Target, an addiction module toxin of the RelE/StbE family: MKYKVIIRQKAEKQLNKLDDSMKLKIMRYIKQNLNNTDNPKKFGKALRYNLKGFWRYRVENYRIIAKIEKDKLVILIVQIDKRDKIYI

Starting nanobody: EVQLVESGGGLVQPGGSLRLSCAASGFSISSSWMSWVRQAPGKGLEWIGRIYSDGDIKYNPSLKSLVTISRDNSKNTLYLQMNSLRAEDTATYYCARLDIRSVDGFYWGQGTTVTVSS

Predicted structure:
């Protein structure tokens, strides 16, 4: 079973604020490793506590926050990876 | 099927010039934002410039004097003209379609390698 990546509007806006070099790196990562994968958990870390059910992926100093659904990987947030709390 | 195929790379002497081509198929480059980026050996990706659908061009300021982006819509082909090449311009050069409304709208080519060496 393969998972189709869906980029939600917030994550799309965040990606559009990046310079083209960083945007390309993140989009290449998504297309090569996440889109149409049969194992969406392979490169990610499951988040805990009040973020249980969400997954984090890293590309350099950025994090991608996603939710794994039946046949979709829904990307919700793309932001600089700080120790700050994540707000969905 | 969307494809981007870069060509025109090769060995060039310092101070030389080279024109790279990016042949697109499966979509019209005149309706898309297109970019050139490069990656030197052991380095990260570096943005060169972007051409918008209306033909406006934005360059990386550090490269603006050395490069010119153009396109030929009748051939569905994007070009990168590089002049006064130096050893640090040795890299793999990629063209990319950067429509991120969906992952399926984002494409890049296999790249073409430019080596600047005496």

The site is a mostly helical surface of the target, where hydrophobic L15, L24, M27 and I30 lie among charged E12, D20, K23, R28 and K31. Strand residues K4, V5 and I7 and loop residue N35 adjoin it. Each chain is numbered sequentially, without an antibody numbering scheme. All structures and effects on binding are judgments from computer prediction, not measurements. Each candidate is built on the template, the best design so far.

The first candidate, W33Y/D56S, changes CDR1 and CDR2 of the starting nanobody, which cannot be placed reliably on the target. It outperforms the start in silico and becomes the template. Y33 hydrogen-bonds to target D20, while S56 makes no consistent contact. A tyrosine hydroxyl suits a carboxylate partner, but the effects of the two substitutions cannot be separated.

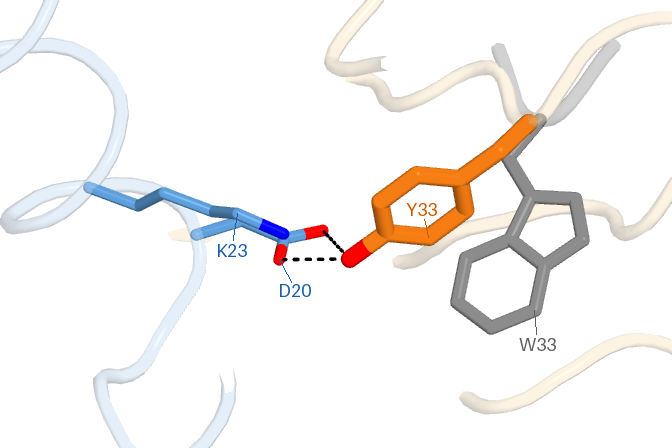
W33Y beside target D20 and K23, with the old side chain gray, the new one orange and target residues blue. These views use one predicted model apiece and draw its polar contacts as dashes; the description keeps to bonds found in a majority of the models.

V103Y replaces a CDR3 valine that nestles against target V5, I7, K31 and N35. The substitution is predicted to be strongly deleterious, and valine stays. The nanobody no longer has a credible binding position, probably because the space between strand and helix cannot hold an aromatic ring.

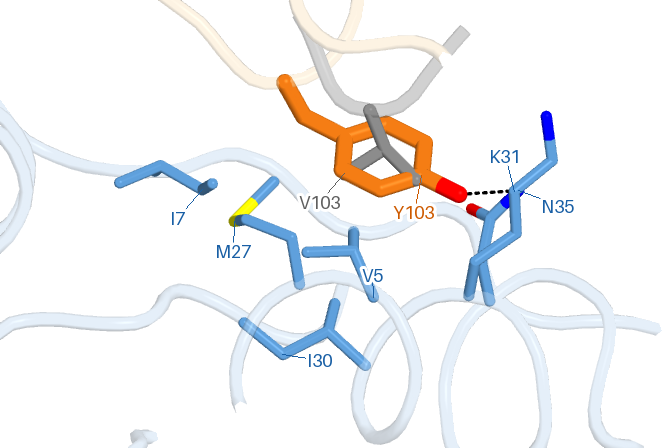
V103Y among target V5, I7, M27, I30, K31 and N35.

Y33A/A96G shortens both the tyrosine bonded to target D20 and a CDR3 alanine that grazes target L24. This candidate underperforms in silico and is dropped. Its placement is uncertain, which could reflect the missing hydrogen bond, a more flexible CDR3 base, or both.

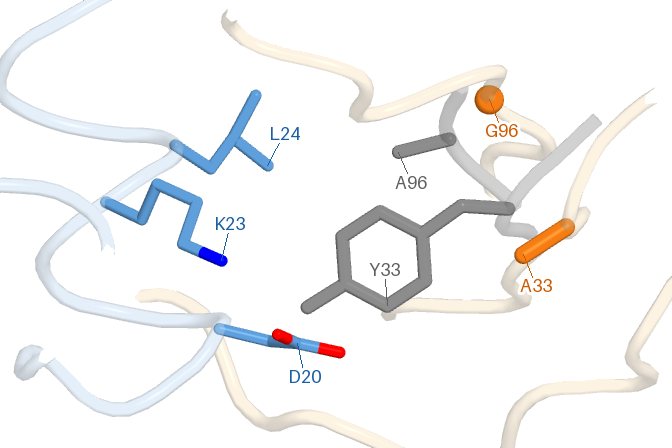
Y33A/A96G with target D20, K23 and L24.

F106N alters a CDR3 residue that rests on target M27 and makes a backbone hydrogen bond to target K31. Predicted to be beneficial, it is carried forward. N106 keeps both interactions. Elsewhere, Y33 settles against target D20 and R101 against target E12, although V37 leaves target L24 and R50 nears the like-charged target K23. A compact polar side chain may let the nanobody seat itself better.

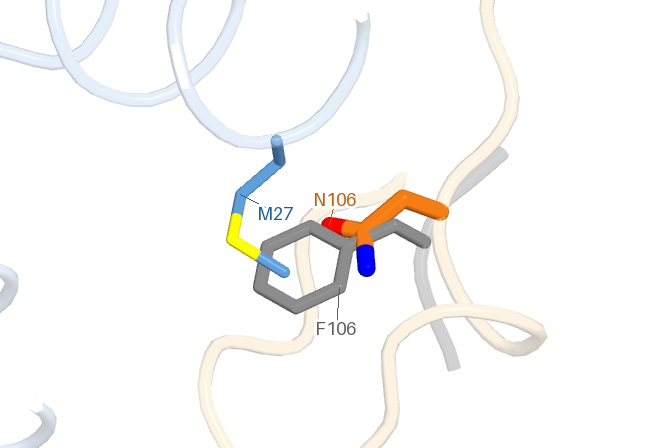
F106N next to target M27.

Y52L exchanges a CDR2 tyrosine that has no lasting contact with the target. The candidate outperforms the template in silico and replaces it. L52 makes no lasting contact either, but binder L45, W47 and L98 now meet target R28, S21 and M27, respectively. Y33 gives up packing against target D20 and a hydrogen bond to target K23, and S35 loses its hydrogen bond to target D20. Any benefit appears to be indirect.

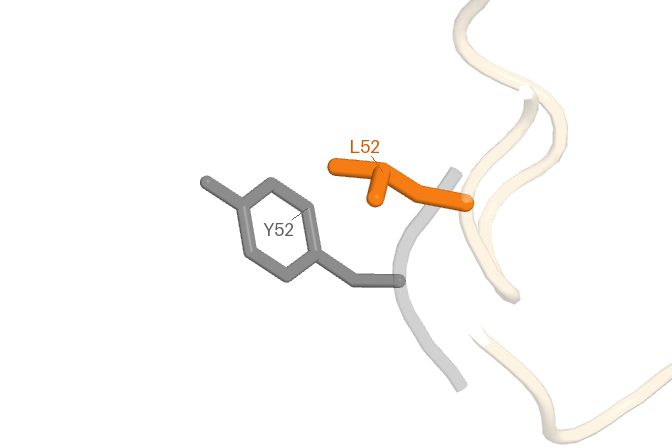
Y52L, with no target residue near enough to draw.

In K58M/D99N, charge is removed from a CDR2 lysine that brushes target D20 and a CDR3 aspartate that brushes target M27. The pair is predicted to be deleterious and is not kept. Both new residues remain marginal, while I100 gains contact with target M27 and R101 forms a salt bridge with target E12. These contacts do not explain the decline, though lost attraction between K58 and target D20 might contribute.

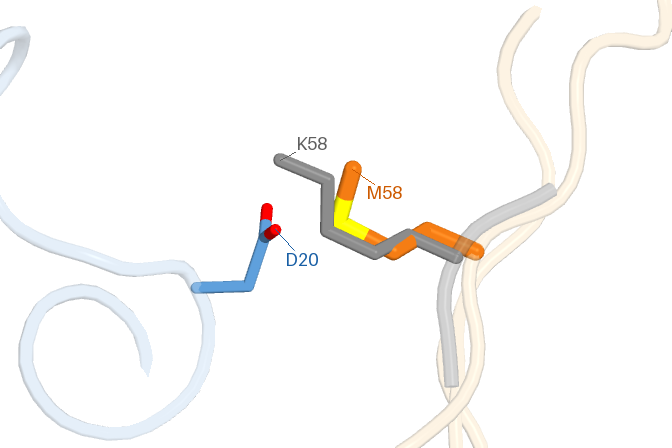
K58M near target D20.

L98I changes the branching of a CDR3 side chain lying against target K23 and M27. The predicted effect is neutral, so the template keeps leucine. I98 touches target L24 instead, and I100 picks up target M27, perhaps making an even trade.

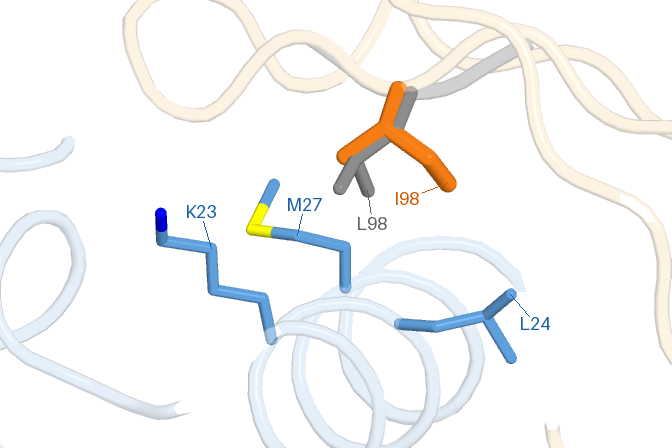
L98I with target K23, L24 and M27.

L98I/N106F combines that substitution with a return to phenylalanine at 106, where asparagine touches target M27 and bonds through its backbone to target K31. The combination underperforms badly in silico and is discarded. I98 again shifts to target L24, while F106 keeps the old contacts and adds packing against target R28 and K31. Since L98I alone is neutral, phenylalanine is the likely cause, despite its broader contact.

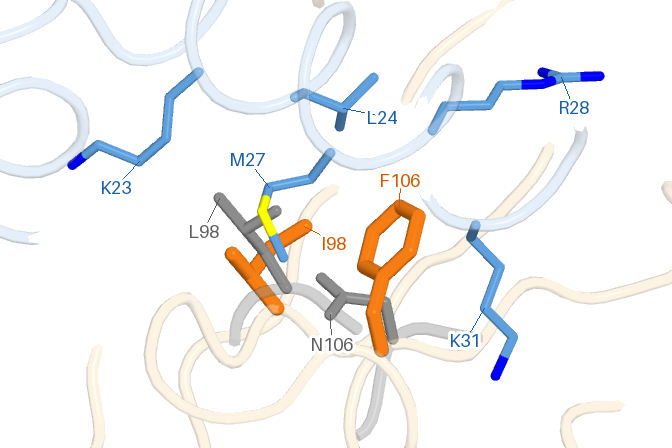
L98I/N106F among target K23, L24, M27, R28 and K31.

R101E reverses the charge of a CDR3 residue that leans on target E12. It is predicted to be highly deleterious, and arginine remains. No dependable binding position emerges, plausibly because the two glutamates would repel each other.

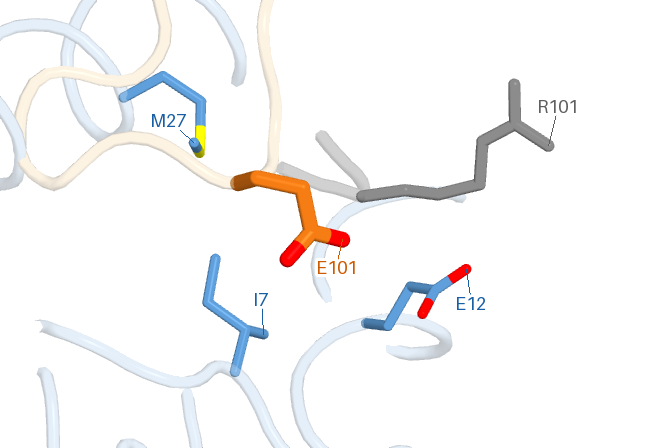
R101E overlaid on the template's pose, with target I7, E12 and M27.

S35N lengthens a CDR1 serine that only just reaches target L24. This candidate outperforms in silico and becomes the template. Binder N35 now packs against that leucine, suggesting that the larger side chain fills a small gap.

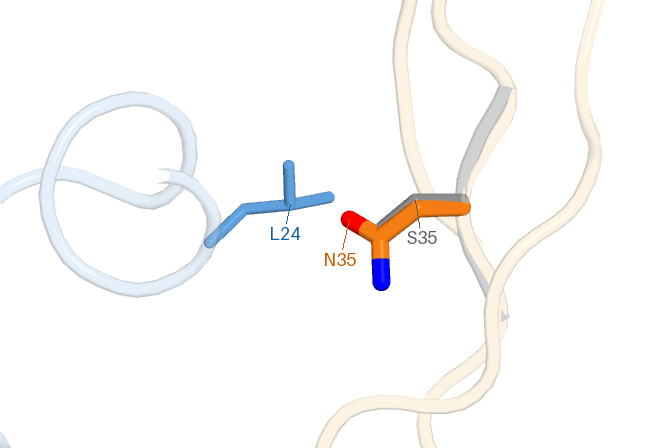
S35N beside target L24.

K58G/L98W removes a lysine that by now forms a salt bridge with target D20, and enlarges a leucine that contacts target K23, L24 and M27. The candidate underperforms by a wide margin in silico and is set aside. G58 loses touch with the target, while W98 keeps leucine's partners and also reaches target L15. Nearby contacts rearrange, with V37 leaving target L24 and R101 leaving target E12. The lost salt bridge, the bulky indole or both may be responsible.

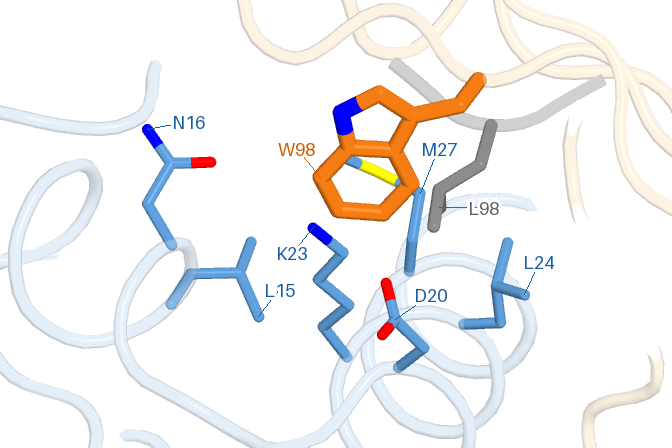
L98W among target L15, N16, D20, K23, L24 and M27.

N106L puts a hydrophobic residue of similar size in place of the asparagine beside target M27 and K31. The prediction is strongly deleterious, leaving the template unchanged. L106 retains those contacts and adds target R28, but V37 and W108 lose target L24, and V103 loses target K31. Together with the phenylalanine results, this suggests that a sizeable hydrophobic group here disturbs the fit elsewhere.

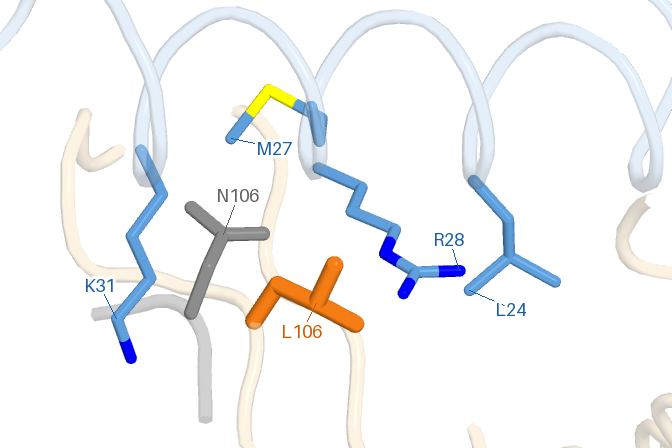
N106L with target L24, M27, R28 and K31.

N35S/S56D restores two starting residues, replacing the binder asparagine against target L24 and a serine with no stable partner. It underperforms in silico and is not adopted. S35 only skims target L24, and L98 loses that contact, although D104 gains a salt bridge with target K4. D56 stays unengaged. Looser packing around target L24 would agree with the S35N result, but a contribution from D56 cannot be excluded.

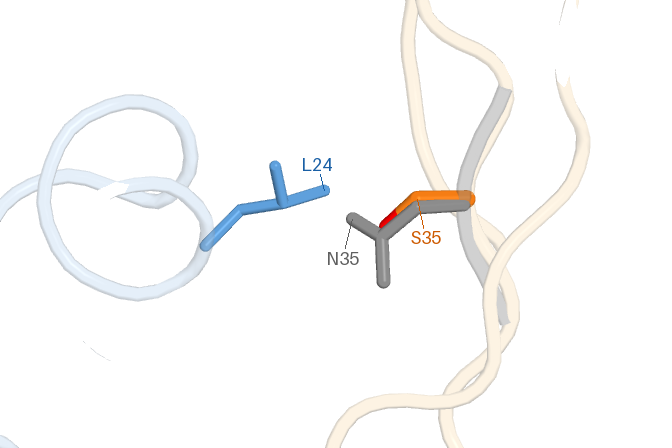
N35S beside target L24.

D99Y/R101I replaces two charged CDR3 residues, the first lightly touching target M27 and the second resting on target E12. Predicted to be deleterious, the pair is left out. Y99 remains peripheral, and I101 scarcely reaches target E12. As with R101E, losing a positive charge near that glutamate is a plausible cause, though this candidate does not isolate it.

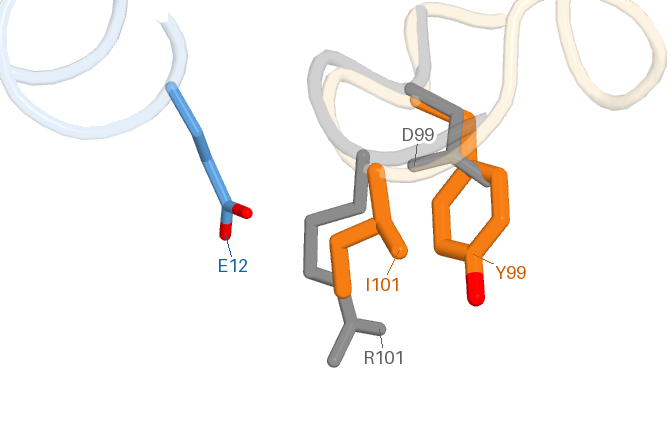
D99Y/R101I near target E12.

D104W substitutes tryptophan for the CDR3 aspartate that hydrogen-bonds to target N35. In silico it underperforms severely, so aspartate is retained. The complex can no longer be modelled with confidence. The large ring probably fits poorly here, and it cannot accept a hydrogen bond as the carboxylate does.

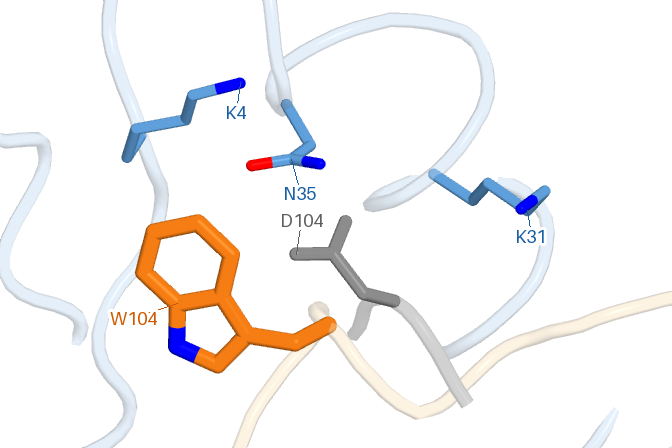
D104W with target K4, K31 and N35.

N106S shortens the asparagine at target M27 and K31 while keeping the position polar. The substitution is predicted to be deleterious and is not kept. S106 preserves the backbone hydrogen bond to target K31 but no longer packs against target M27. I100 also loses target K23, while D104 gains a salt bridge with target K4. Polarity alone seems insufficient: the side chain apparently needs to reach the methionine as well.

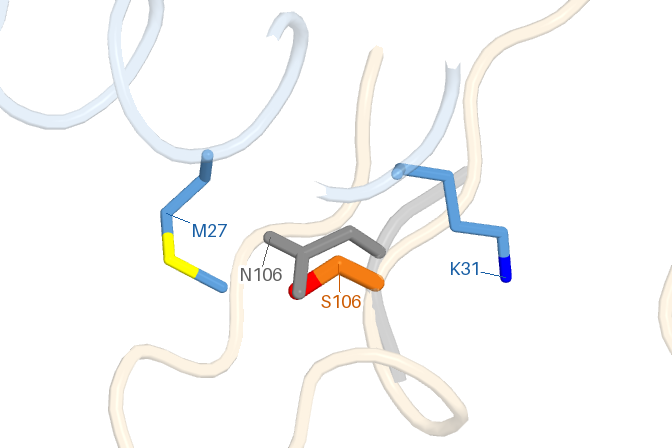
N106S beside target M27 and K31.

The best design overall is W33Y/S35N/Y52L/D56S/F106N, which far outperforms the start in silico and has a confidently predicted interface. Its sequence is: EVQLVESGGGLVQPGGSLRLSCAASGFSISSSYMNWVRQAPGKGLEWIGRILSDGSIKYNPSLKSLVTISRDNSKNTLYLQMNSLRAEDTATYYCARLDIRSVDGNYWGQGTTVTVSS

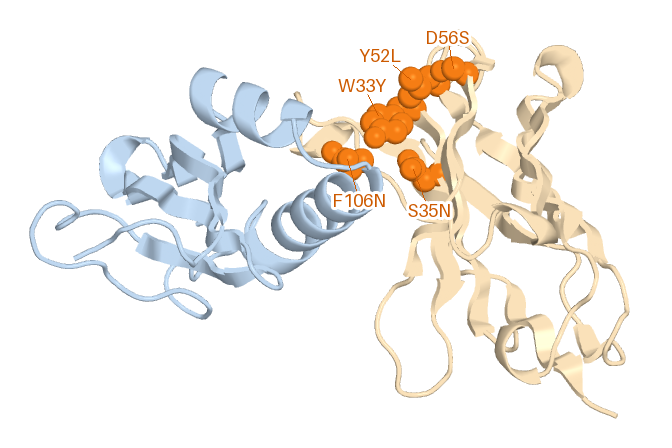
The final complex, with the target pale blue, the binder pale orange and side chains that differ from the start as orange spheres.

For this target, the predictions favor a binder that covers the hydrophobic patch and complements the charges around it. Binder N35, L98 and framework V37 and W108 surround target L24, while framework L45 and W47 extend the contact to target R28 and S21. In CDR3, I100 lies against target L15, N16 and K23, and a small aliphatic V103 fits beside target V5, I7 and I30. Position 98 accepts leucine or isoleucine, and position 106 does best with a medium-sized polar asparagine. Target D20 is met by a hydrogen-bonding Y33 and positive R50 and K58, target E12 by R101, and target N35 by D104. Leucine is preferred to tyrosine at 52, despite making no steady contact.

The predictions disfavor large aromatics at binder positions 103 and 104, a negative charge at 101, and either a bulky hydrophobic residue or a short serine at 106. Paired substitutions also argue, less directly, against removing Y33 or K58 or placing tryptophan at 98. Extra contacts at one position do not reliably improve predicted binding, so each substitution is best judged by its effect on the whole interface.